# A minibinder for a Bacteroidales Arm DNA-binding domain

An arginine reaches out from a strand of the target, an Arm DNA-binding domain-containing protein from Bacteroidales, offering both a positive charge and a long side chain to pack against. The starting design, a 73-residue minibinder, meets it with a helix. All structures and effects on binding here are computed, and none has been checked by experiment.

Target sequence: MRSTFKLLFYINRNKVKSDGTTAVLCRINIDGKKSAVTTGIYCKPGDWDSKKCEIKTARENNRLAAFRSRLEEAYGNLLRNQGVVTAELLKTTVSGANSVPEYLL

Starting binder: QNFEVKAFKENGILYVIIDGEKIPVEYDSEKEAYVYILTVGIAIDAKFSSYSEEEAIDDAYDNYVEFFEIANQ

Modelled complex:
């Protein structure tokens, strides 16, 4: 059996804030089940390169690379520690909730 | 009449047609996947991947529908 783990980064040009920036979002797809999380990074739409999945400004792009690495690390940790990872669990883990549900402590 | 997906090859490149747009599907050896960029209206422009050309044809349609709904929320 083959497990799948895909990350997709995108912006939505219909959701630009008054300061001219928009959030970079991440769709998590694990075994065909999907969730979406904000990266917490904002950029001007003109600074987003969808072909390279990069932000043209270096500081923001370094933060995006760090977010991707954190997501991949969290996936590996959850898989090792819990034996299964869902898109919703991974979303919860990287959105600021701890990786162990509160009631298990 | 839903979003019908048509596909054809031209000069060795697979193209899918979605909503009147001709979208190239190309193999990325680093990702070991077929990649394509879907533009949904003026709102969303995202790079997708699939494990085969056959899957890319089906996936392109499914991803387009999903992101069409997101763009119109």
């Amino acid at each position: 059996m083959r497990s799948t783990f895909k990350l997709l980064f995108y912006i939505n040009r219909n959701k630009v804030k008054s300061d001219g920036t928009t959030a970079v979002l991440c769709r998590i797809n694990i075994d065909g089940k999907k969730s979406a999380v904000t990266t917490g990074i904002y950029c001007k739409p003109g600074d987003w390169d969808s072909k390279k999945c990069e932000i043209k400004t270096a500081r923001e792009n370094n933060r995006l690379a760090a977010f991707r690495s954190r997501l991949e690390e969290a996936y590996g940790n959850l898989l090792r520690n819990q034996g299964v990872v869902t898109a919703e669990l991974l979303k919860t883990t990287v959105s600021g909730a701890n990786s162990v549900p509160e009631y298990l402590l | 009449q839903n979003f019908e997906v048509k596909a054809f090859k031209e000069n060795g490149i697979l193209y899918v047609i979605i909503d009147g747009e001709k979208i190239p599907v190309e193999y990325d050896s680093e990702k070991e996947a077929y990649v394509y960029i879907l533009t949904v209206g003026i709102a969303i422009d995202a790079k997708f991947s699939s494990y085969s050309e056959e899957e890319a044809i089906d996936d392109a349609y499914d991803n387009y529908v999903e992101f069409f709904e997101i763009a119109n929320q």

That arginine is Arg27, neighbored by target Leu8, Tyr10 and Lys34. Binder strand 6 runs along the target from Lys6 to Arg13 and also meets the loop holding Ser50 and Lys51. Each round makes binder replacements in the baseline, the best design so far.

## Round 1: I37E

I37E, in strand 5, decreases predicted affinity. Glutamate packs against target Lys51 as isoleucine did, but forms no salt bridge despite their opposite charges. Binder Asp45 gains a salt bridge to target Arg13, while binder Lys47 loses its hydrogen bond to the target's Lys51 backbone.

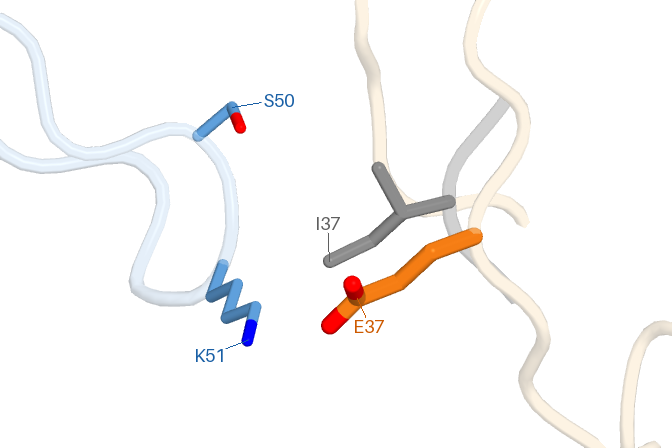
I37E beside target Ser50 and Lys51, with the old side chain gray, the new one orange and target residues blue. Only one of the repeated predictions is pictured each time, with dashes for its possible hydrogen bonds; some don't hold up in repeat predictions, and the text doesn't count them.

## Round 2: K47R + E66A + F67D

With K47R + E66A + F67D, the modelled interface deteriorates sharply, and the binder cannot be placed reliably. In the baseline, Lys47 of strand 6 bonds to the target backbone. On the helix, Glu66 pairs with target Arg27 and Lys34, and Phe67 covers target Leu8, Tyr10 and Arg27. Losing both acid and ring is plausibly costly, but their effects are entangled.

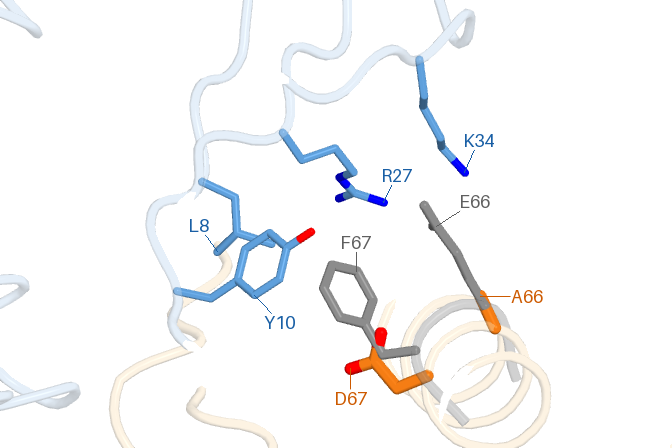
F67D and E66A, laid onto the earlier pose, with target Leu8, Tyr10, Arg27 and Lys34.

## Round 3: A43K + D59L + E66Q

The calculation strongly disfavors A43K + D59L + E66Q, leaving the binding position uncertain. Ala43 of strand 6 had a backbone hydrogen bond with target Arg13, and helix residue Asp59 only grazed target Lys6. Glutamine at 66 cannot form salt bridges, and lysine at 43 brings positive charge near Arg13. Either could contribute.

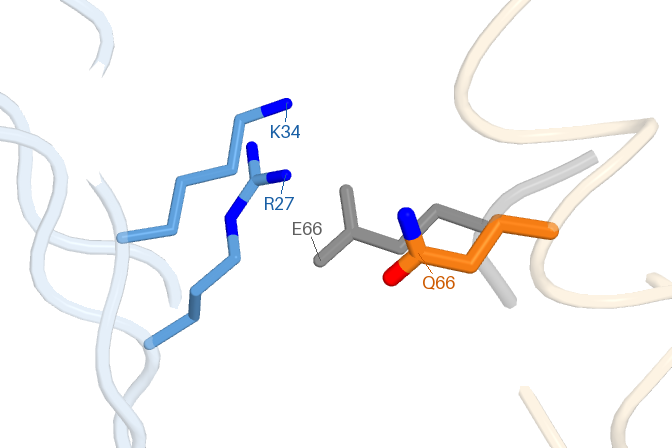
E66Q, superimposed on the earlier pose, near target Arg27 and Lys34.

## Round 4: I44E

I44E alone brings a large decrease in predicted affinity. Ile44, in strand 6, packed against target Asn12, whereas the glutamate variant has no dependable placement. This spot probably suits nonpolar packing better than a charge that must shed water.

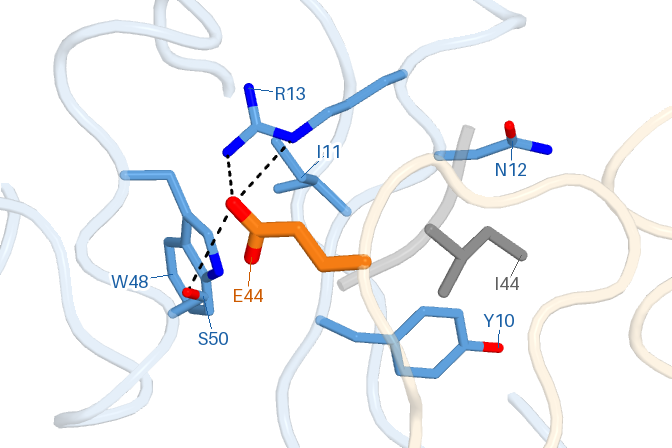
I44E among target Tyr10, Ile11, Asn12, Arg13, Trp48 and Ser50.

## Round 5: I37S + K47L + E66D

The modelled interface deteriorates with I37S + K47L + E66D. Ser37 loses the packing on target Lys51, and Leu47 merely brushes the target where lysine made a hydrogen bond. Asp66 preserves the salt bridges to target Arg27 and Lys34, though with less packing. Any of these losses may matter.

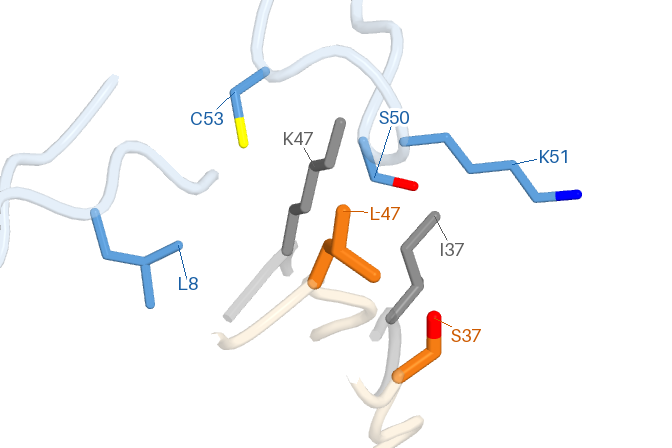
K47L and I37S with target Leu8, Ser50, Lys51 and Cys53.

## Round 6: E66R

E66R is heavily disfavored by the calculation, and no trustworthy complex emerges. A positive side chain replaces the acid that paired with target Arg27 and Lys34, likely turning attraction into repulsion.

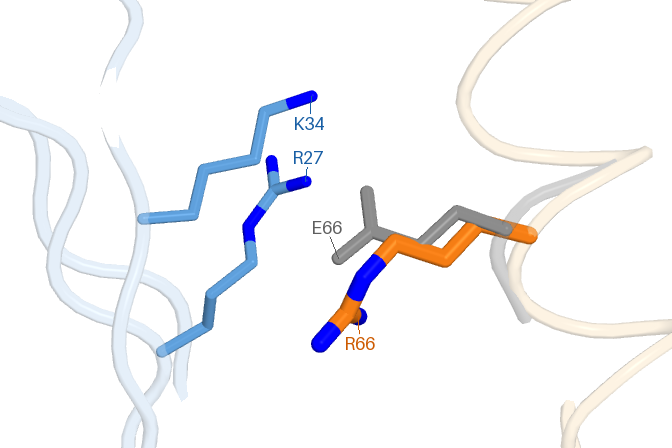
E66R, placed on the earlier pose, facing target Arg27 and Lys34.

## Round 7: A46M

Predicted affinity decreases with A46M, in strand 6. Alanine touched target Leu8, and methionine also reaches Tyr10. However, binder Lys47 loses its hydrogen bond, and binder Asp45 and Tyr51 lose packing on target Ser50 and Thr4, respectively. The extra bulk may nudge the strand out of place.

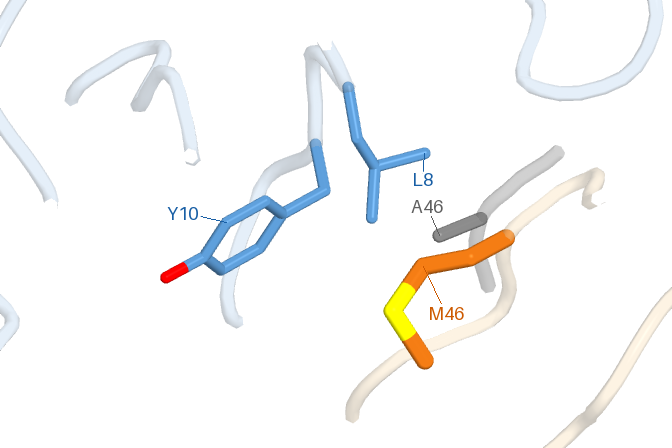
A46M against target Leu8 and Tyr10.

## Round 8: E66A

E66A on its own makes the modelled interface deteriorate severely, with no convincing placement. Alanine removes the salt bridges and packing at target Arg27 without introducing repulsion, so the acid itself appears important. This replacement could suffice to explain round 2.

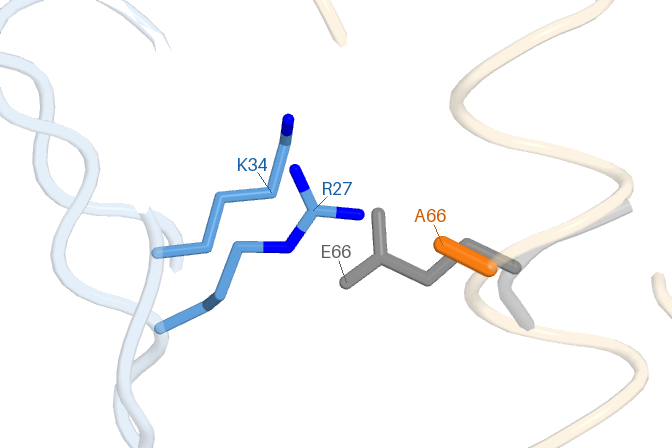
E66A opposite target Arg27 and Lys34.

## Round 9: I37V

The calculation disfavors I37V. Valine is just one carbon smaller than isoleucine, yet it no longer holds contact with target Lys51. Reach seems to matter here, although round 1 suggests that it is not enough with a charged side chain.

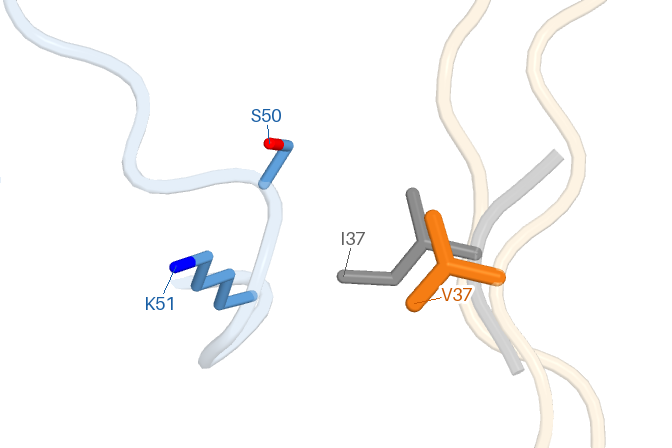
I37V near target Ser50 and Lys51.

## Round 10: I44V + Y51L + A71P

For I44V + Y51L + A71P, predicted affinity decreases steeply and the pose is unresolved. Valine shortens the side chain that met target Asn12, and leucine removes a loop ring that lay on target Thr4 and Lys6. Proline may distort the helix where the Ala71 backbone bonded to target Asn14. No single cause is isolated.

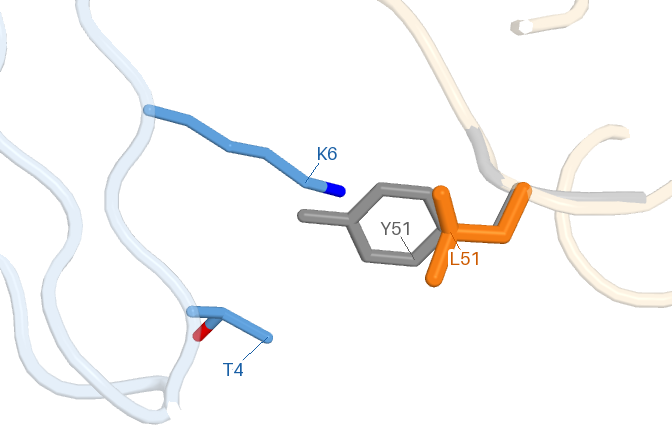
Y51L, overlaid on the earlier pose, with target Thr4 and Lys6.

## Round 11: F48W

F48W, in strand 6, is strongly disfavored by the calculation. Tryptophan packs on target Leu8 just as phenylalanine did, and binder Asp45 gains a salt bridge to target Arg13. These contacts do not explain the loss, though the larger ring may fit poorly.

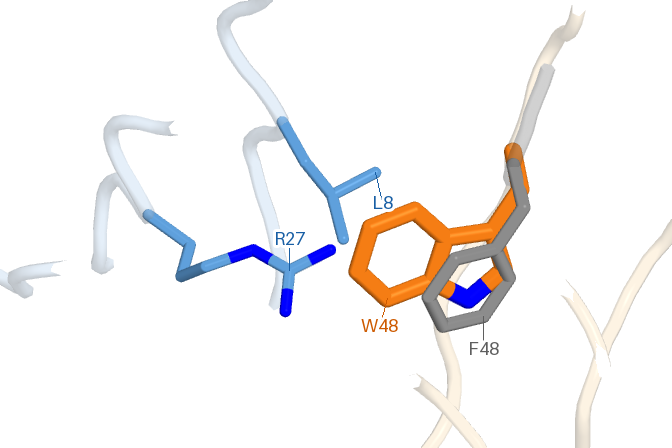
F48W with target Leu8 and Arg27.

## Round 12: I42E

I42E increases predicted affinity and enters the baseline. This loop isoleucine only skimmed target Arg13, and glutamate makes no lasting contact. Elsewhere, binder Ile44 gains packing on target Tyr10 and binder Asp45 pairs with Arg13, while binder Glu66 gives up target Lys34.

An acid may suit the edge of this positively charged site. The Asp45 salt bridge is an incomplete explanation, since it also appeared in disfavored variants.

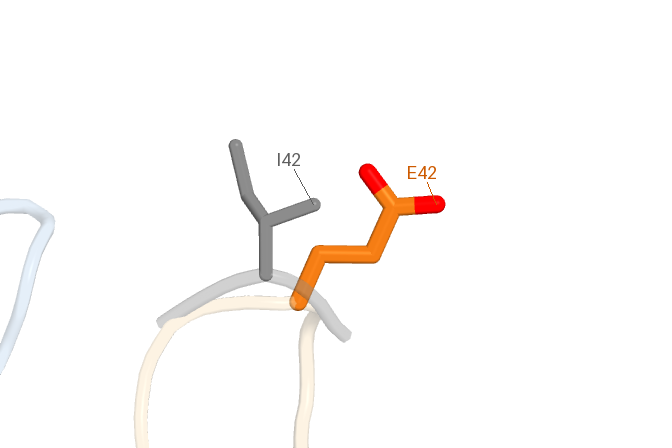
I42E, with no target residue close enough to draw.

## Round 13: V5F + K6E + P24K

The modelled interface improves with V5F + K6E + P24K, and all three are carried forward. Binder positions 5 and 6 lie in strand 1 and position 24 in strand 3. None steadily touches the target before or after, so any benefit is presumably indirect, perhaps through the binder's fold.

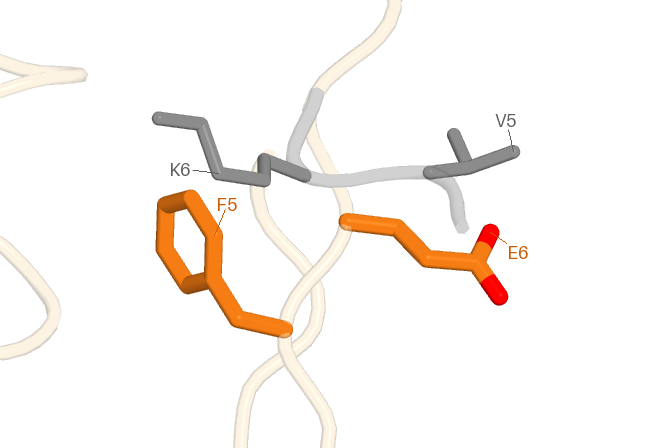
V5F and K6E, with the old binder laid onto the new pose and no target residue near enough to show.

## Round 14: S49L + Y51K + F67L

S49L + Y51K + F67L causes a large decrease in predicted affinity, without a credible pose. The backbone of Ser49, in strand 6, bonded to target Lys6. Binder Tyr51 rested on target Arg2 and Lys6, which could repel an incoming lysine. Leucine at 67 also offers less surface than the ring spanning target Leu8, Tyr10 and Arg27. Their contributions remain unseparated.

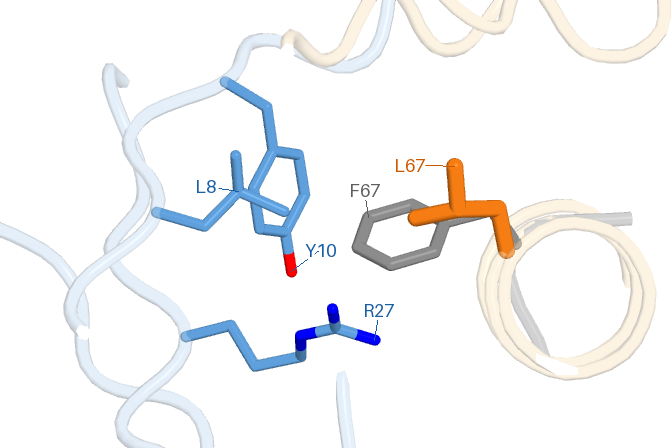
F67L beside target Leu8, Tyr10 and Arg27.

## Round 15: Y51D + E66D + I70M

With Y51D + E66D + I70M, the modelled interface deteriorates greatly and placement becomes unreliable. Aspartate removes the ring at binder position 51 and shortens the acid paired with target Arg27. Helix residue Ile70 only lightly touched target Tyr10 and Asn12. Since Asp66 kept its salt bridges in round 5, it cannot simply be assigned the blame.

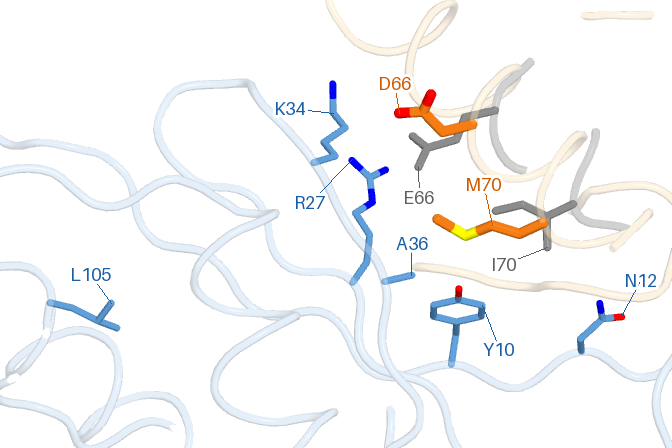
I70M and E66D with target Tyr10, Asn12, Arg27, Lys34, Ala36 and Leu105.

## Round 16: I37G + F67L + Q73R

I37G + F67L + Q73R is sharply disfavored, and the calculation settles on no clear complex. Glycine removes the packing on target Lys51, and leucine again replaces the Phe67 ring. Arginine adds positive charge at the binder's terminus, whose backbone bonded to target Lys15. Every variant lacking Phe67 has fared badly, but always alongside other replacements.

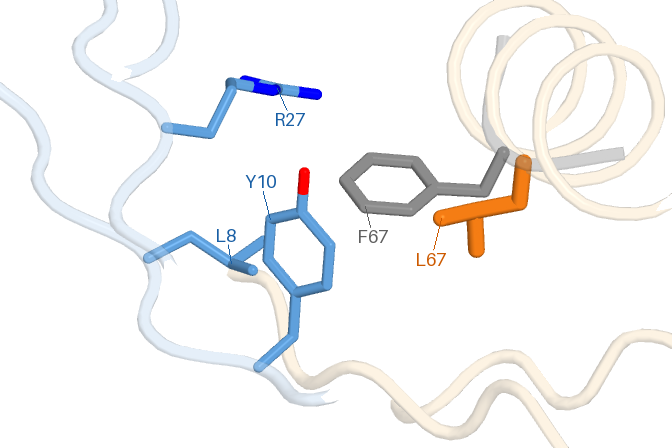
F67L, set onto the earlier pose, with target Leu8, Tyr10 and Arg27.

## Round 17: S29K + G41N + F68Y

Predicted affinity increases with S29K + G41N + F68Y, which joins the baseline. Loop positions 29 and 41 and helix position 68 have no persistent target contact in either form. Binder Ala43 even loses packing on target Asn14, and binder Lys47 and Gln73 lose hydrogen bonds. The contacts leave this gain unexplained.

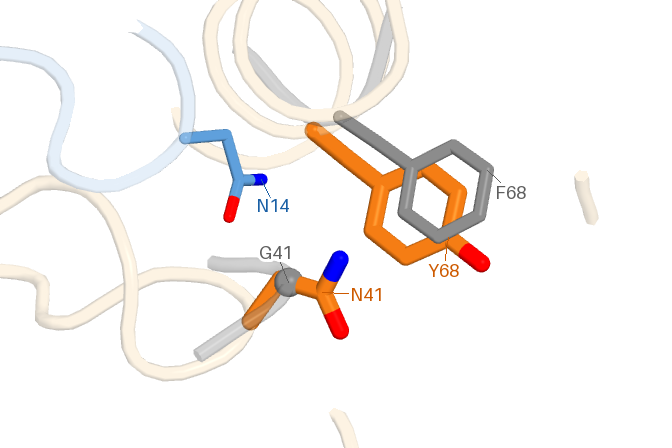
G41N and F68Y with target Asn14.

## Round 18: I44Y + Y51W + E66D

The modelled interface deteriorates markedly under I44Y + Y51W + E66D, and the binder's position is in doubt. Larger side chains replace Ile44, which packed on target Tyr10 and Asn12, and Tyr51, which covered target Arg2, Thr4 and Lys6. Crowding is possible, as is poorer reach from Asp66 to target Arg27.

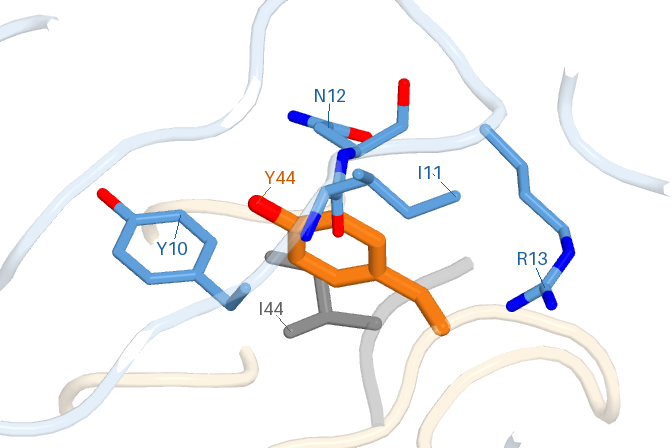
I44Y, mapped onto the earlier pose, with target Tyr10, Ile11, Asn12 and Arg13.

## Round 19: Y51T

Y51T leaves predicted affinity essentially unchanged, and the baseline keeps tyrosine. Threonine gives up the packing on target Arg2, Thr4 and Lys6 at no evident cost. The ring therefore seems dispensable here, and its removal alone is unlikely to explain the earlier combined losses.

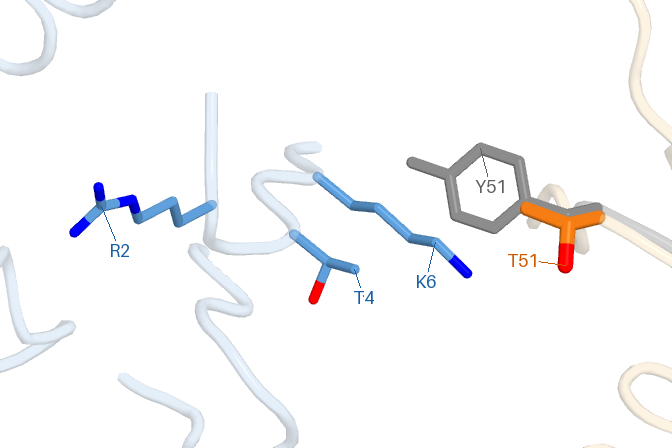
Y51T near target Arg2, Thr4 and Lys6.

## The final design

The best design comes from round 17 and carries V5F + K6E + P24K + S29K + G41N + I42E + F68Y. Its predicted affinity is far above the start, and its interface is modelled with confidence, although none of these replacements steadily contacts the target.

Final binder: QNFEFEAFKENGILYVIIDGEKIKVEYDKEKEAYVYILTVNEAIDAKFSSYSEEEAIDDAYDNYVEFYEIANQ

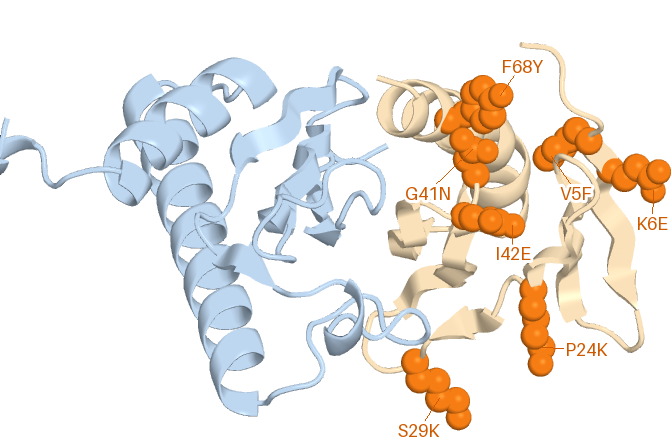
The final complex, with the target pale blue, the binder pale orange and side chains that differ from the start as orange spheres.

## What this target wants

The predictions favor an acid at binder position 66, paired with target Arg27. Alanine and arginine are both strongly disfavored there, while the pairing with target Lys34 appears expendable. Nearby, binder Asn63 hydrogen-bonds to Arg27 and Phe67 packs on Tyr10 and Arg27. Keeping that ring is supported only by combined replacements.

Along strand 6, the calculations favor closely fitted nonpolar side chains: Ile44 against target Tyr10 and Asn12, and Ala46 and Phe48 against target Leu8. Binder Asp45 engages target Arg13 and Ser50, while the backbones of Ala43 and Ser49 bond to target Arg13 and Lys6. In strand 5, isoleucine at 37 is preferred for reaching target Lys51.

The modelled results argue against an acid at 37 or 44, a shorter side chain at 37, and extra bulk at 46 or 48. Binder position 51 tolerates threonine. The predicted gains come from keeping the central contacts and varying positions around and away from them.